# Nanobody replacements against a glycosyltransferase 2-like domain-containing protein

Target sequence: MMRKEAVSLSDISFVIPTNRQKIYTINSIPKECEVIISHEKPLGKARNDGIYRATRRWIILCDDDIRFSENFLGLLRELADEHAIIGLEAYYPSPFVIGRLMMFTKSAWLRIGKFDERAHGDETEWCIRAVEKGYKIIRLSRDCVYHYPHKKVKPKTEFGNLLYLLRKHPKFPLYVLKLIITKMRDSSYNEEYEG

Starting nanobody, the first parent (both chains numbered sequentially): QVQLVESGGGSVQAGGSLRLSCAASGVIDGLYQMGWFRQAPGKQREFVAAIFLRSGRPYYADSVKGRFTITRDNAKNTMYLQMDSLKPEDTAVYYCNARDLTYFSGGDDYWGQGTQVTVSS

This is the structural model for those sequences.
């Protein structure tokens, strides 16, 4: 059986949308990788700006407050698949990944299209479009990356974000309905994002 | 639909070993990952180890790295967790987990019933 060769570090651009000047994530990114910081607002625009400016084939879109181990980056490089979106699982039942970390090709972003330029829910909506275009979603445990400690509050329910998803993707009623029911039943599933 | 059946749990003294098994059956051709999570009393369920089914690539939580080894027998659709150098803090119910690529099925994860592992000092 031929072994798939891991993606080279020199083929990777890290895209970090942030409101902050001090960016903890940079400290664990190998020197060979390109690093793109975006201070654009809202979050969806920062994501698009950073991805557009990236020059490498592989995009790792990630938050500004995590740390990569060499072992985890090695895992991502081995799992890389031009037909997949790879990322961290949500804190609630979901087939999709969250924007804390997502890996995909720049060509995938071009085919799927830009993130909607909004503060919340853009990554979930983007994942839905990815699946519509035939991409696979691969979820890794959130415990795969270290998340720097900071004061956390319980996630707030985002009714407007749920309405946005329903309006945009009425043909996915089972997922949207399940998400609405889950969020209405238990506000602990709503994770508050930094940024 | 996927069914997961765990076995191999039990009691051992610290420093001992156990081997857990998880057999998968049903509609399993869409699975991309199998793994183990554990839950100690009064604690949240935590990740232990996973293996990607196509590549055979394993991945471990830091707390078990170097002590636990996850493997899979593709012919039997069975995953194993070899647990060596066990510590009292490894005491938990261990759950087999599987994940599929079918993004609209309810519940993206499949879970076994759990098997108790107890490590006494």
């Amino acid at each position: 059986m031929m072994r798939k060769e891991a993606v080279s570090l020199s083929d990777i651009s890290f895209v970090i949308p942030t409101n902050r000047q001090k960016i903890y994530t940079i400290n664990s990114i190998p020197k060979e990788c390109e690093v793109i910081i975006s201070h654009e607002k809202p979050l969806g625009k920062a994501r698009n700006d950073g991805i557009y400016r990236a020059t490498r084939r592989w995009i790792i879109l990630c938050d500004d407050d995590i740390r990569f181990s060499e072992n985890f980056l090695g895992l991502l490089r081995e799992l890389a698949d031009e037909h997949a979106i790879i990322g961290l699982e949500a804190y609630y039942p979901s087939p999709f990944v969250i924007g804390r970390l997502m890996m995909f090709t720049k060509s995938a972003w071009l085919r799927i299209g830009k993130f909607d330029e909004r503060a919340h829910g853009d990554e979930t909506e983007w994942c839905i479009r990815a699946v519509e275009k035939g991409y696979k979603i691969i979820r890794l445990s959130r415990d795969c990356v270290y998340h720097y400690p900071h004061k956390k509050v319980k996630p707030k329910t985002e009714f407007g974000n749920l309405l946005y998803l329903l309006r945009k993707h009425p043909k996915f009623p089972l997922y949207v309905l399940k998400l609405i029911i889950t969020k209405m039943r238990d506000s602990s599933y709503n994770e508050e994002y930094e940024g | 639909q996927v069914q997961l059946v765990e076995s191999g749990g039990g009691s051992v003294q610290a420093g001992g070993s156990l081997r857990l098994s998880c057999a998968a059956s049903g509609v399993i051709d869409g699975l991309y990952q199998m793994g183990w999570f554990r839950q100690a009393p009064g604690k949240q369920r935590e990740f232990v180890a996973a293996i990607f089914l196509r590549s055979g690539r394993p991945y471990y939580a830091d707390s078990v790295k170097g002590r636990f080894t996850i493997t899979r027998d593709n012919a039997k659709n069975t995953m194993y967790l070899q647990m060596d150098s066990l510590k009292p803090e490894d005491t938990a119910v261990y759950y087999c987990n599987a994940r599929d690529l079918t993004y609209f099925s309810g519940g993206d994860d499949y879970w076994g019933q759990g098997t108790q592992v107890t490590v006494s000092s």

All structures and binding effects here are computed predictions, not experimental findings.

## Arg99 to Gly

Problem: The binder's CDR3 residue Arg99 forms a salt bridge with target Glu89. It also rests against target Arg139, despite their like charges, and hydrogen-bonds to its backbone. Which way does Gly shift predicted affinity?

Solution: Sharply downward, with no reliable pose. Gly has no side chain to pair with Glu89, so it probably removes an anchor.

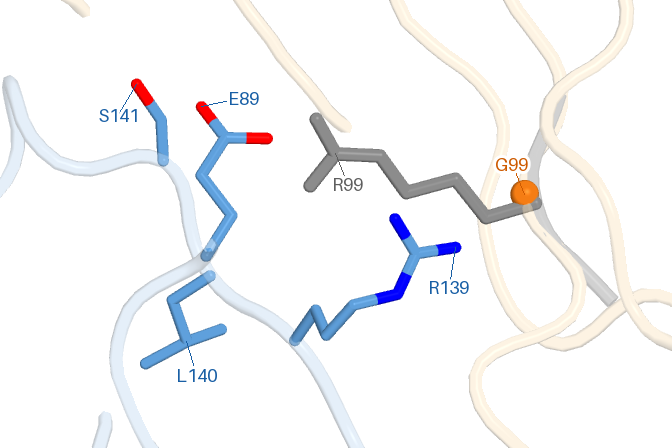
Arg99 (gray) to Gly (orange), overlaid on the parent's pose, with target Glu89 and Arg139 in blue. In every panel, a dashed line is a polar contact in that particular model; the discussion ignores those that don't recur across predictions.

## Tyr103 to Asp

Problem: The binder's Tyr103, in CDR3, lies against target Pro95 and Val131. Would Asp hurt the modelled grip?

Solution: Yes, predicted binding weakens. Asp only grazes Val131. In this parent, a short, charged side chain seems a poor substitute for a ring on a nonpolar patch.

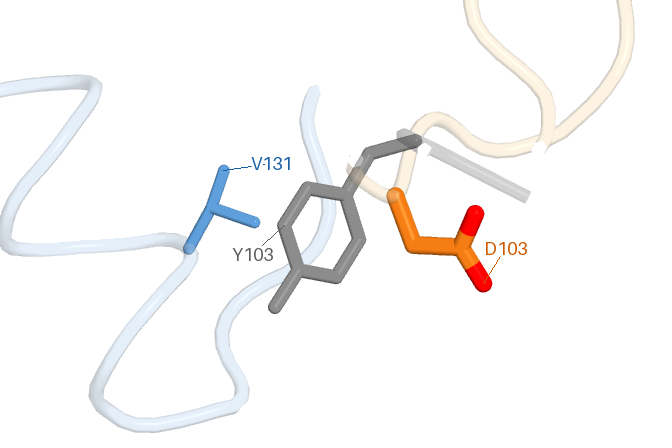
Tyr103 to Asp near target Val131, with the parent overlaid on the new pose.

## Tyr32 to Ile, Leu101 to Phe, Gly107 to His

Problem: The binder's Tyr32, in CDR1, contacts target Ile138 and hydrogen-bonds to the Arg139 backbone. In CDR3, Leu101 meets target Lys136 and Gly107 brushes Lys178. Is this mutant predicted to be stronger or weaker than the parent?

Solution: Much weaker, with no dependable pose. Ile cannot make tyrosine's hydrogen bond, and the larger Phe and His may crowd the interface, but their effects cannot be separated.

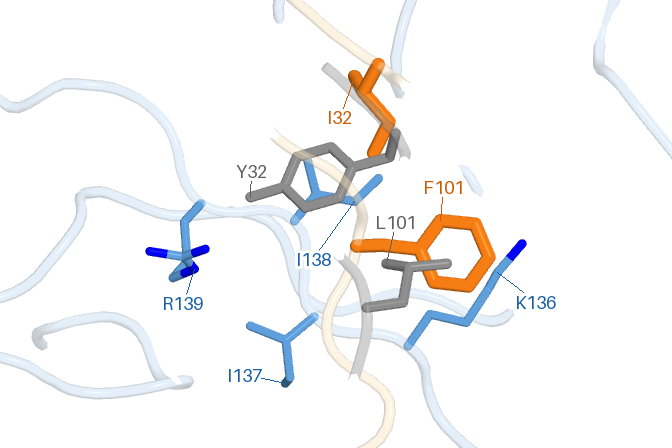
Leu101 to Phe and Tyr32 to Ile beside target Lys136 through Arg139.

## Asp100 to Glu

Problem: The binder's Asp100, in CDR3, has no consistent target contact. Does predicted binding go down with Glu?

Solution: No, it stays about level, and the parent is kept. The pose shifts, and the Glu100 backbone hydrogen-bonds to target Arg139. Binder Thr102 now meets target Pro95 and Phe96, hydrogen-bonding to the Pro95 backbone. These added contacts bring no clear gain.

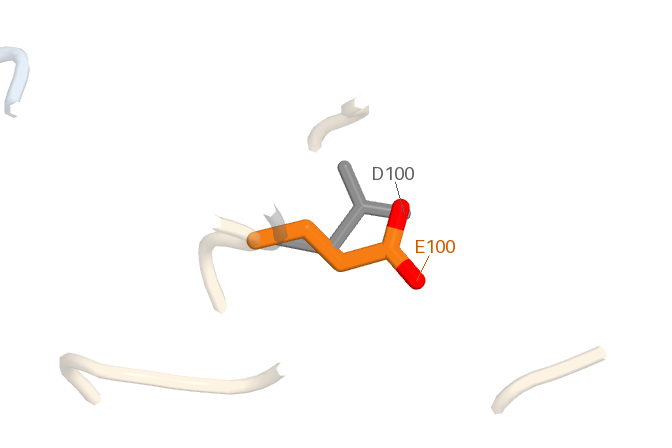
Asp100 to Glu, with no target residue close enough to draw.

## Gln33 to Phe

Problem: The binder's Gln33, in CDR1, just skims target Arg139. In which direction does Phe move predicted affinity?

Solution: Steeply downward, and no convincing pose emerges. So light a contact does not explain this. Perhaps the ring is too bulky beside the target strand.

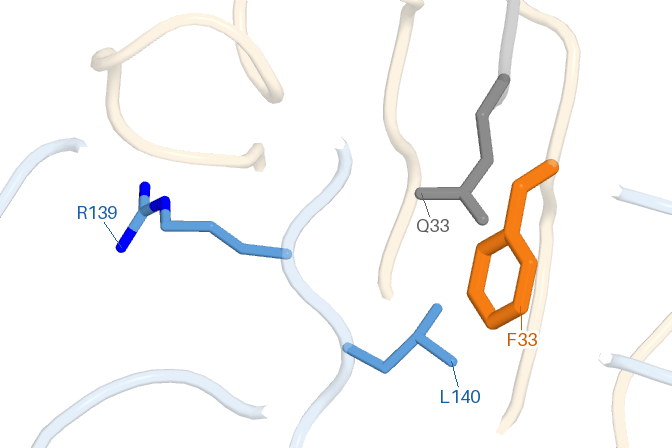
Gln33 to Phe near target Arg139 and Leu140.

## Arg99 to Asn

Problem: The binder's Arg99 pairs with target Glu89 and bonds to the Arg139 backbone. Would Asn loosen the predicted hold?

Solution: Yes, severely, leaving no trustworthy pose. Asn is polar but short and neutral. Together with Gly, it suggests that this position needs reach, positive charge or both.

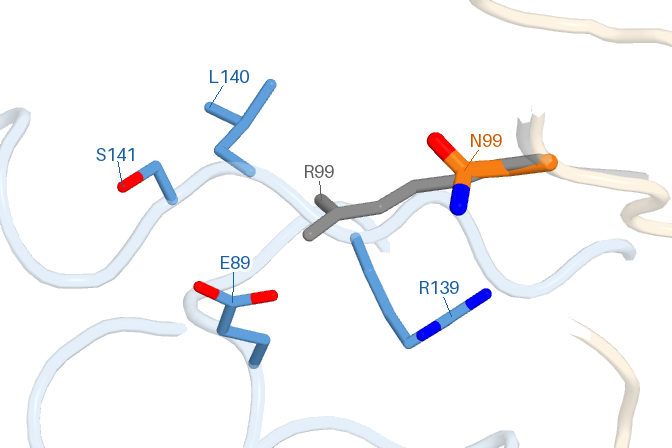
Arg99 to Asn, overlaid on the parent's pose, near target Glu89 and Arg139.

## Tyr32 to Trp, Arg99 to Lys, Leu101 to Lys

Problem: The binder's Tyr32 and Arg99 both hydrogen-bond to the target's Arg139 backbone, Arg99 pairs with Glu89, and Leu101 touches Lys136. Do these replacements make a stronger or a weaker predicted binder?

Solution: A far weaker one, without a settled pose. Lys99 keeps the charge but lacks arginine's branched bonding group, Trp lacks the hydroxyl, and Lys101 may repel target Lys136. Any of these could contribute.

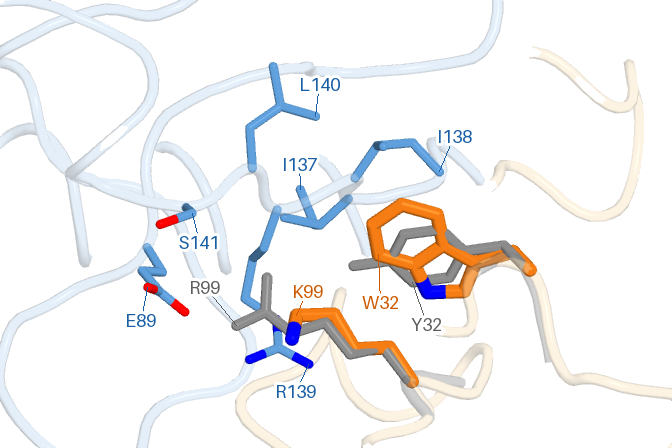
Tyr32 to Trp and Arg99 to Lys, overlaid on the parent's pose, near target Glu89, Ile138 and Arg139.

## Leu53 to Gly, Arg57 to Ile, Arg99 to Lys, Thr102 to Val

Problem: The binder's Arg57, in CDR2, lies against target Leu75 and forms a salt bridge with Glu78, while Arg99 engages Glu89 and Arg139. Leu53 and Thr102 make no lasting contact. Does computed binding fall in this mutant?

Solution: Yes, a long way, and the pose becomes uncertain. Changing both salt-bridging arginines is a plausible cause, though no replacement is isolated.

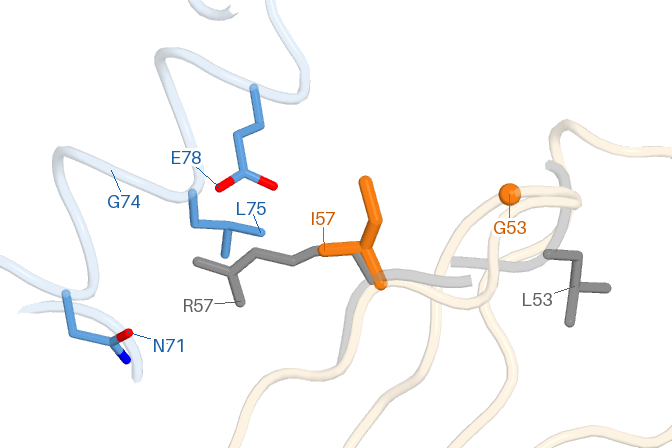
Arg57 to Ile and Leu53 to Gly, overlaid on the parent's pose, near target Leu75 and Glu78.

## Asp108 to Glu

Problem: The binder's Asp108, in CDR3, rests on target Pro95. Which way does Glu push predicted affinity?

Solution: Upward, and this mutant becomes the parent. Glu108 forms a salt bridge with target Lys178, probably because its extra carbon lets the charge reach. Binder Phe52 also gains contact with target Ile138.

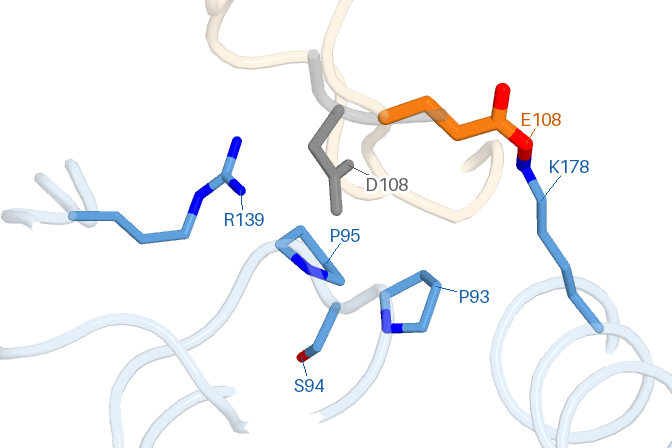
Asp108 to Glu near target Pro95, Arg139 and Lys178.

## Gln33 to Glu, Arg57 to Ile, Gly106 to Met, Glu108 to Gly

Problem: The binder's Arg57 and Glu108 pair with target Glu78 and Lys178, respectively. Gln33 brushes target Arg139 and Leu140, and Gly106 skims Pro95, Tyr175 and Lys178. Would these replacements harm the modelled grip?

Solution: Yes, greatly, and no credible pose remains. Neither Ile nor Gly can form a salt bridge, which may explain the drop, although the other replacements could contribute.

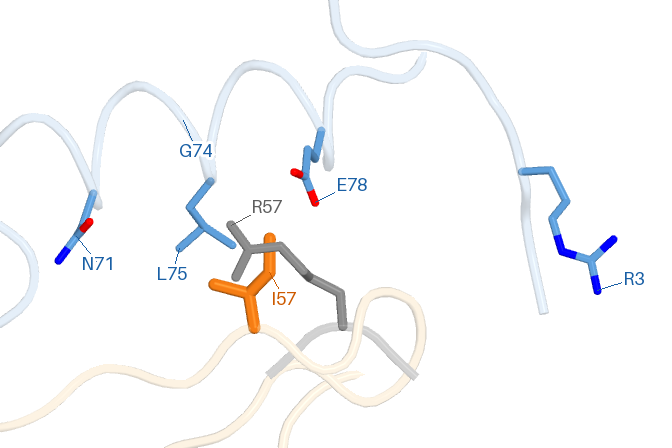
Arg57 to Ile near target Asn71, Leu75 and Glu78.

## Phe52 to Leu, Leu101 to Val, Thr102 to Val, Phe104 to Tyr

Problem: The binder's Phe52, in CDR2, sits against target Leu79, Ile138 and Leu140. In CDR3, Leu101 meets target Lys136, Phe104 meets Phe172, and Thr102 has no stable contact. Is the mutant expected to bind more or less strongly?

Solution: More strongly, and it becomes the parent. The pose shifts, placing Leu52 against target Leu75, Glu78 and Leu79, and Tyr104 against Val131, Glu132 and Pro173. Val101 contacts Lys136 and Ile138, while Val102 contacts Pro95 and Ile137 and bonds backbone to backbone with Ile137. Binder Ser55 gains hydrogen bonding to target Glu78, though some contacts elsewhere are lost.

Valine favors extended backbones, which may suit pairing with the target strand, but the credit belongs to the set.

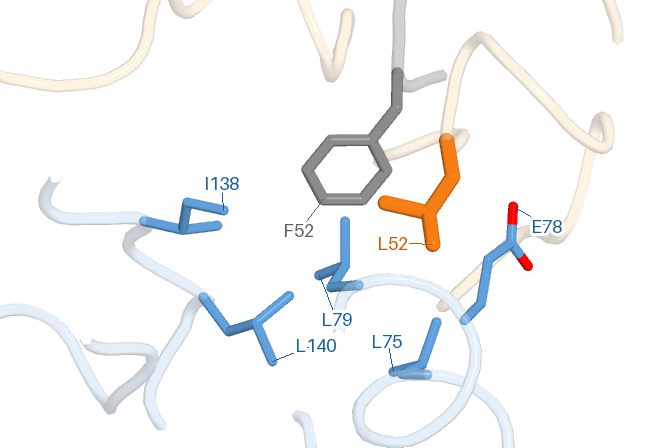
Phe52 to Leu near target Leu75, Glu78, Leu79, Ile138 and Leu140.

## Arg57 to Gln

Problem: The binder's Arg57 now hydrogen-bonds to target Asn71, lies along Gly74 and Leu75, and pairs with Glu78. Does predicted binding drop with Gln?

Solution: Yes, steeply. Gln keeps only the Leu75 contact. Arginine's length and charge appear important on this helix, consistent with both mutants carrying Ile57.

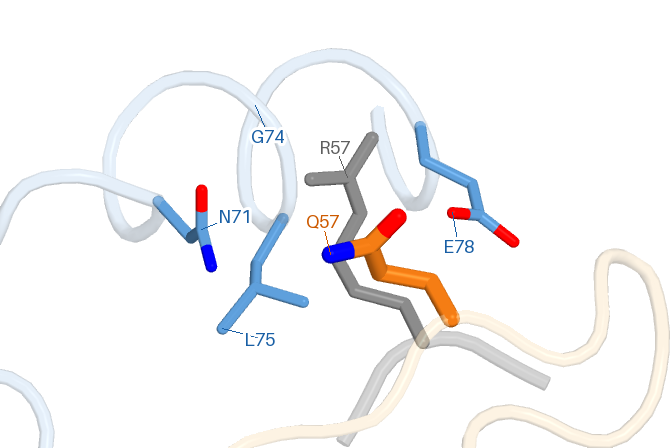
Arg57 to Gln near target Asn71, Gly74, Leu75 and Glu78.

## Tyr59 to Phe

Problem: The binder's Tyr59, in CDR2, nestles against target Leu75, Leu140, Ser141 and Cys144, hydrogen-bonding to the Ser141 backbone. Where does Phe take predicted affinity?

Solution: Downward. The ring still meets Leu75 and Cys144, but its other contacts disappear, as does the bond from binder Ser55's backbone to target Glu78. The hydroxyl probably helps seat the ring.

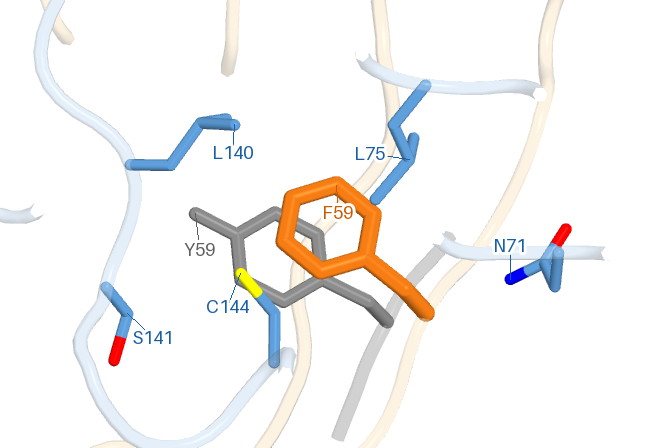
Tyr59 to Phe near target Leu75, Ser141 and Cys144.

## Tyr103 to Asp, Tyr104 to Phe, Glu108 to Gly

Problem: The binder's Tyr103 now touches target Lys136, and its backbone bonds to Tyr175. Tyr104 contacts target Val131, Glu132 and Pro173, while Glu108 merely brushes Arg139. Would these replacements weaken the predicted hold?

Solution: No, they improve it, and this mutant becomes the parent. Phe104 returns to target Phe172, and binder Val102 gains contact with target Phe96. Asp103 and Gly108 touch the target only lightly.

Position 103 had already left Pro95, and Glu108 had lost its salt bridge, so both may now be cheaper to replace. Which replacement drives the gain is unresolved.

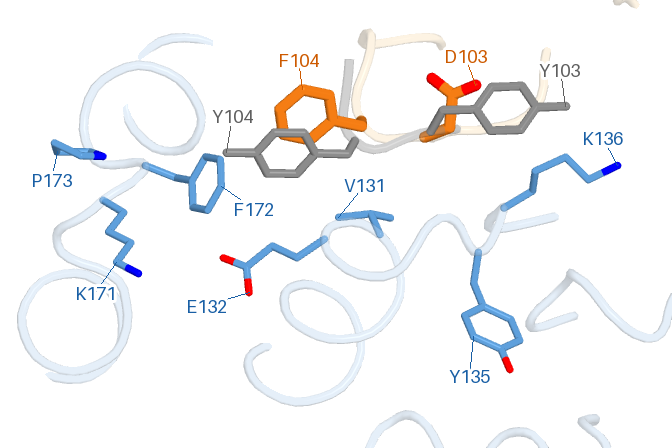
Tyr104 to Phe and Tyr103 to Asp near target Val131, Lys136 and Phe172.

## Ile28 to Thr, Gln33 to Glu, Pro58 to Ser

Problem: The binder's Ile28, in CDR1, has no regular contact. Gln33 grazes target Leu140, and Pro58, in CDR2, grazes Asn71. Is this mutant predicted to be stronger or weaker?

Solution: Neither; it is roughly equivalent, so the parent stays. The Ser58 backbone hydrogen-bonds to target Asn71, and binder Tyr32 and Asp103 gain contacts without clear benefit. Thr28 and Glu33 remain peripheral, which may explain why they are tolerated.

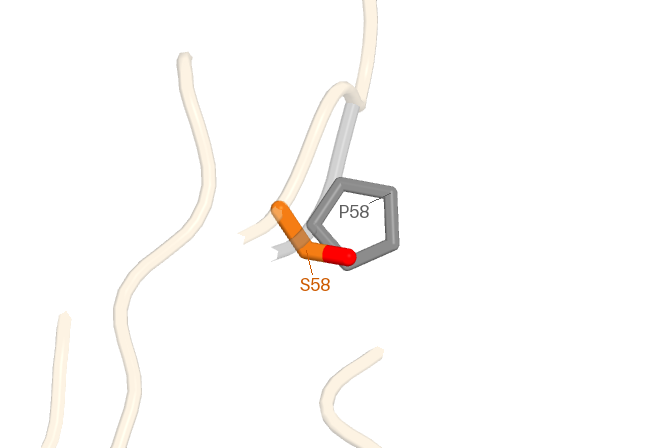
Pro58 to Ser, with no target residue near enough to show.

## What this target wants

The best design carries Leu52, Val101, Val102, Asp103 and Gly108. It is predicted to bind far better than the starting nanobody, with a confidently modelled interface.

Final sequence: QVQLVESGGGSVQAGGSLRLSCAASGVIDGLYQMGWFRQAPGKQREFVAAILLRSGRPYYADSVKGRFTITRDNAKNTMYLQMDSLKPEDTAVYYCNARDVVDFSGGGDYWGQGTQVTVSS

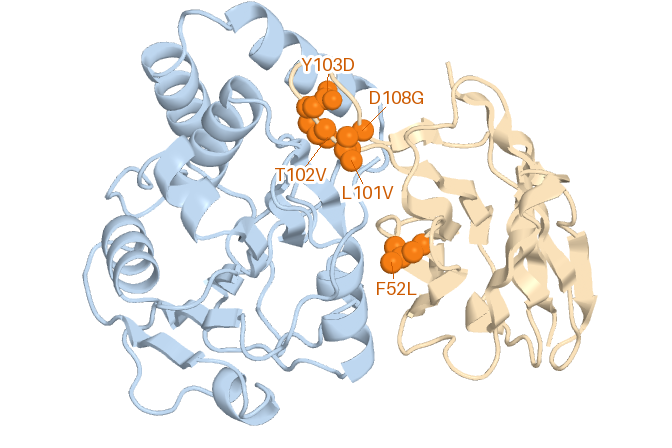
The final complex, with the target pale blue, the binder pale orange and side chains that differ from the start as orange spheres.

The predictions favor long, positive arginines at binder positions 57 and 99, paired with target Glu78 and Glu89. They also favor Tyr59, whose ring covers nonpolar residues while its hydroxyl reaches the target backbone. Tyr32 makes similar contacts at target Ile138 and Arg139, though it is never replaced alone.

Around these anchors, the favored combination is nonpolar: Leu52 on the target's Leu75 and Leu79, Val101 and Val102 along the strand from Lys136 to Ile138, and Phe104 against Phe172. Binder Asp109 adds a salt bridge to target Arg139.

The predictions argue against short or neutral replacements for either arginine, removing the Tyr59 hydroxyl, or placing a bulky ring at binder position 33. Preferences at binder positions 103 and 108 appear to depend on the pose and the neighboring residues.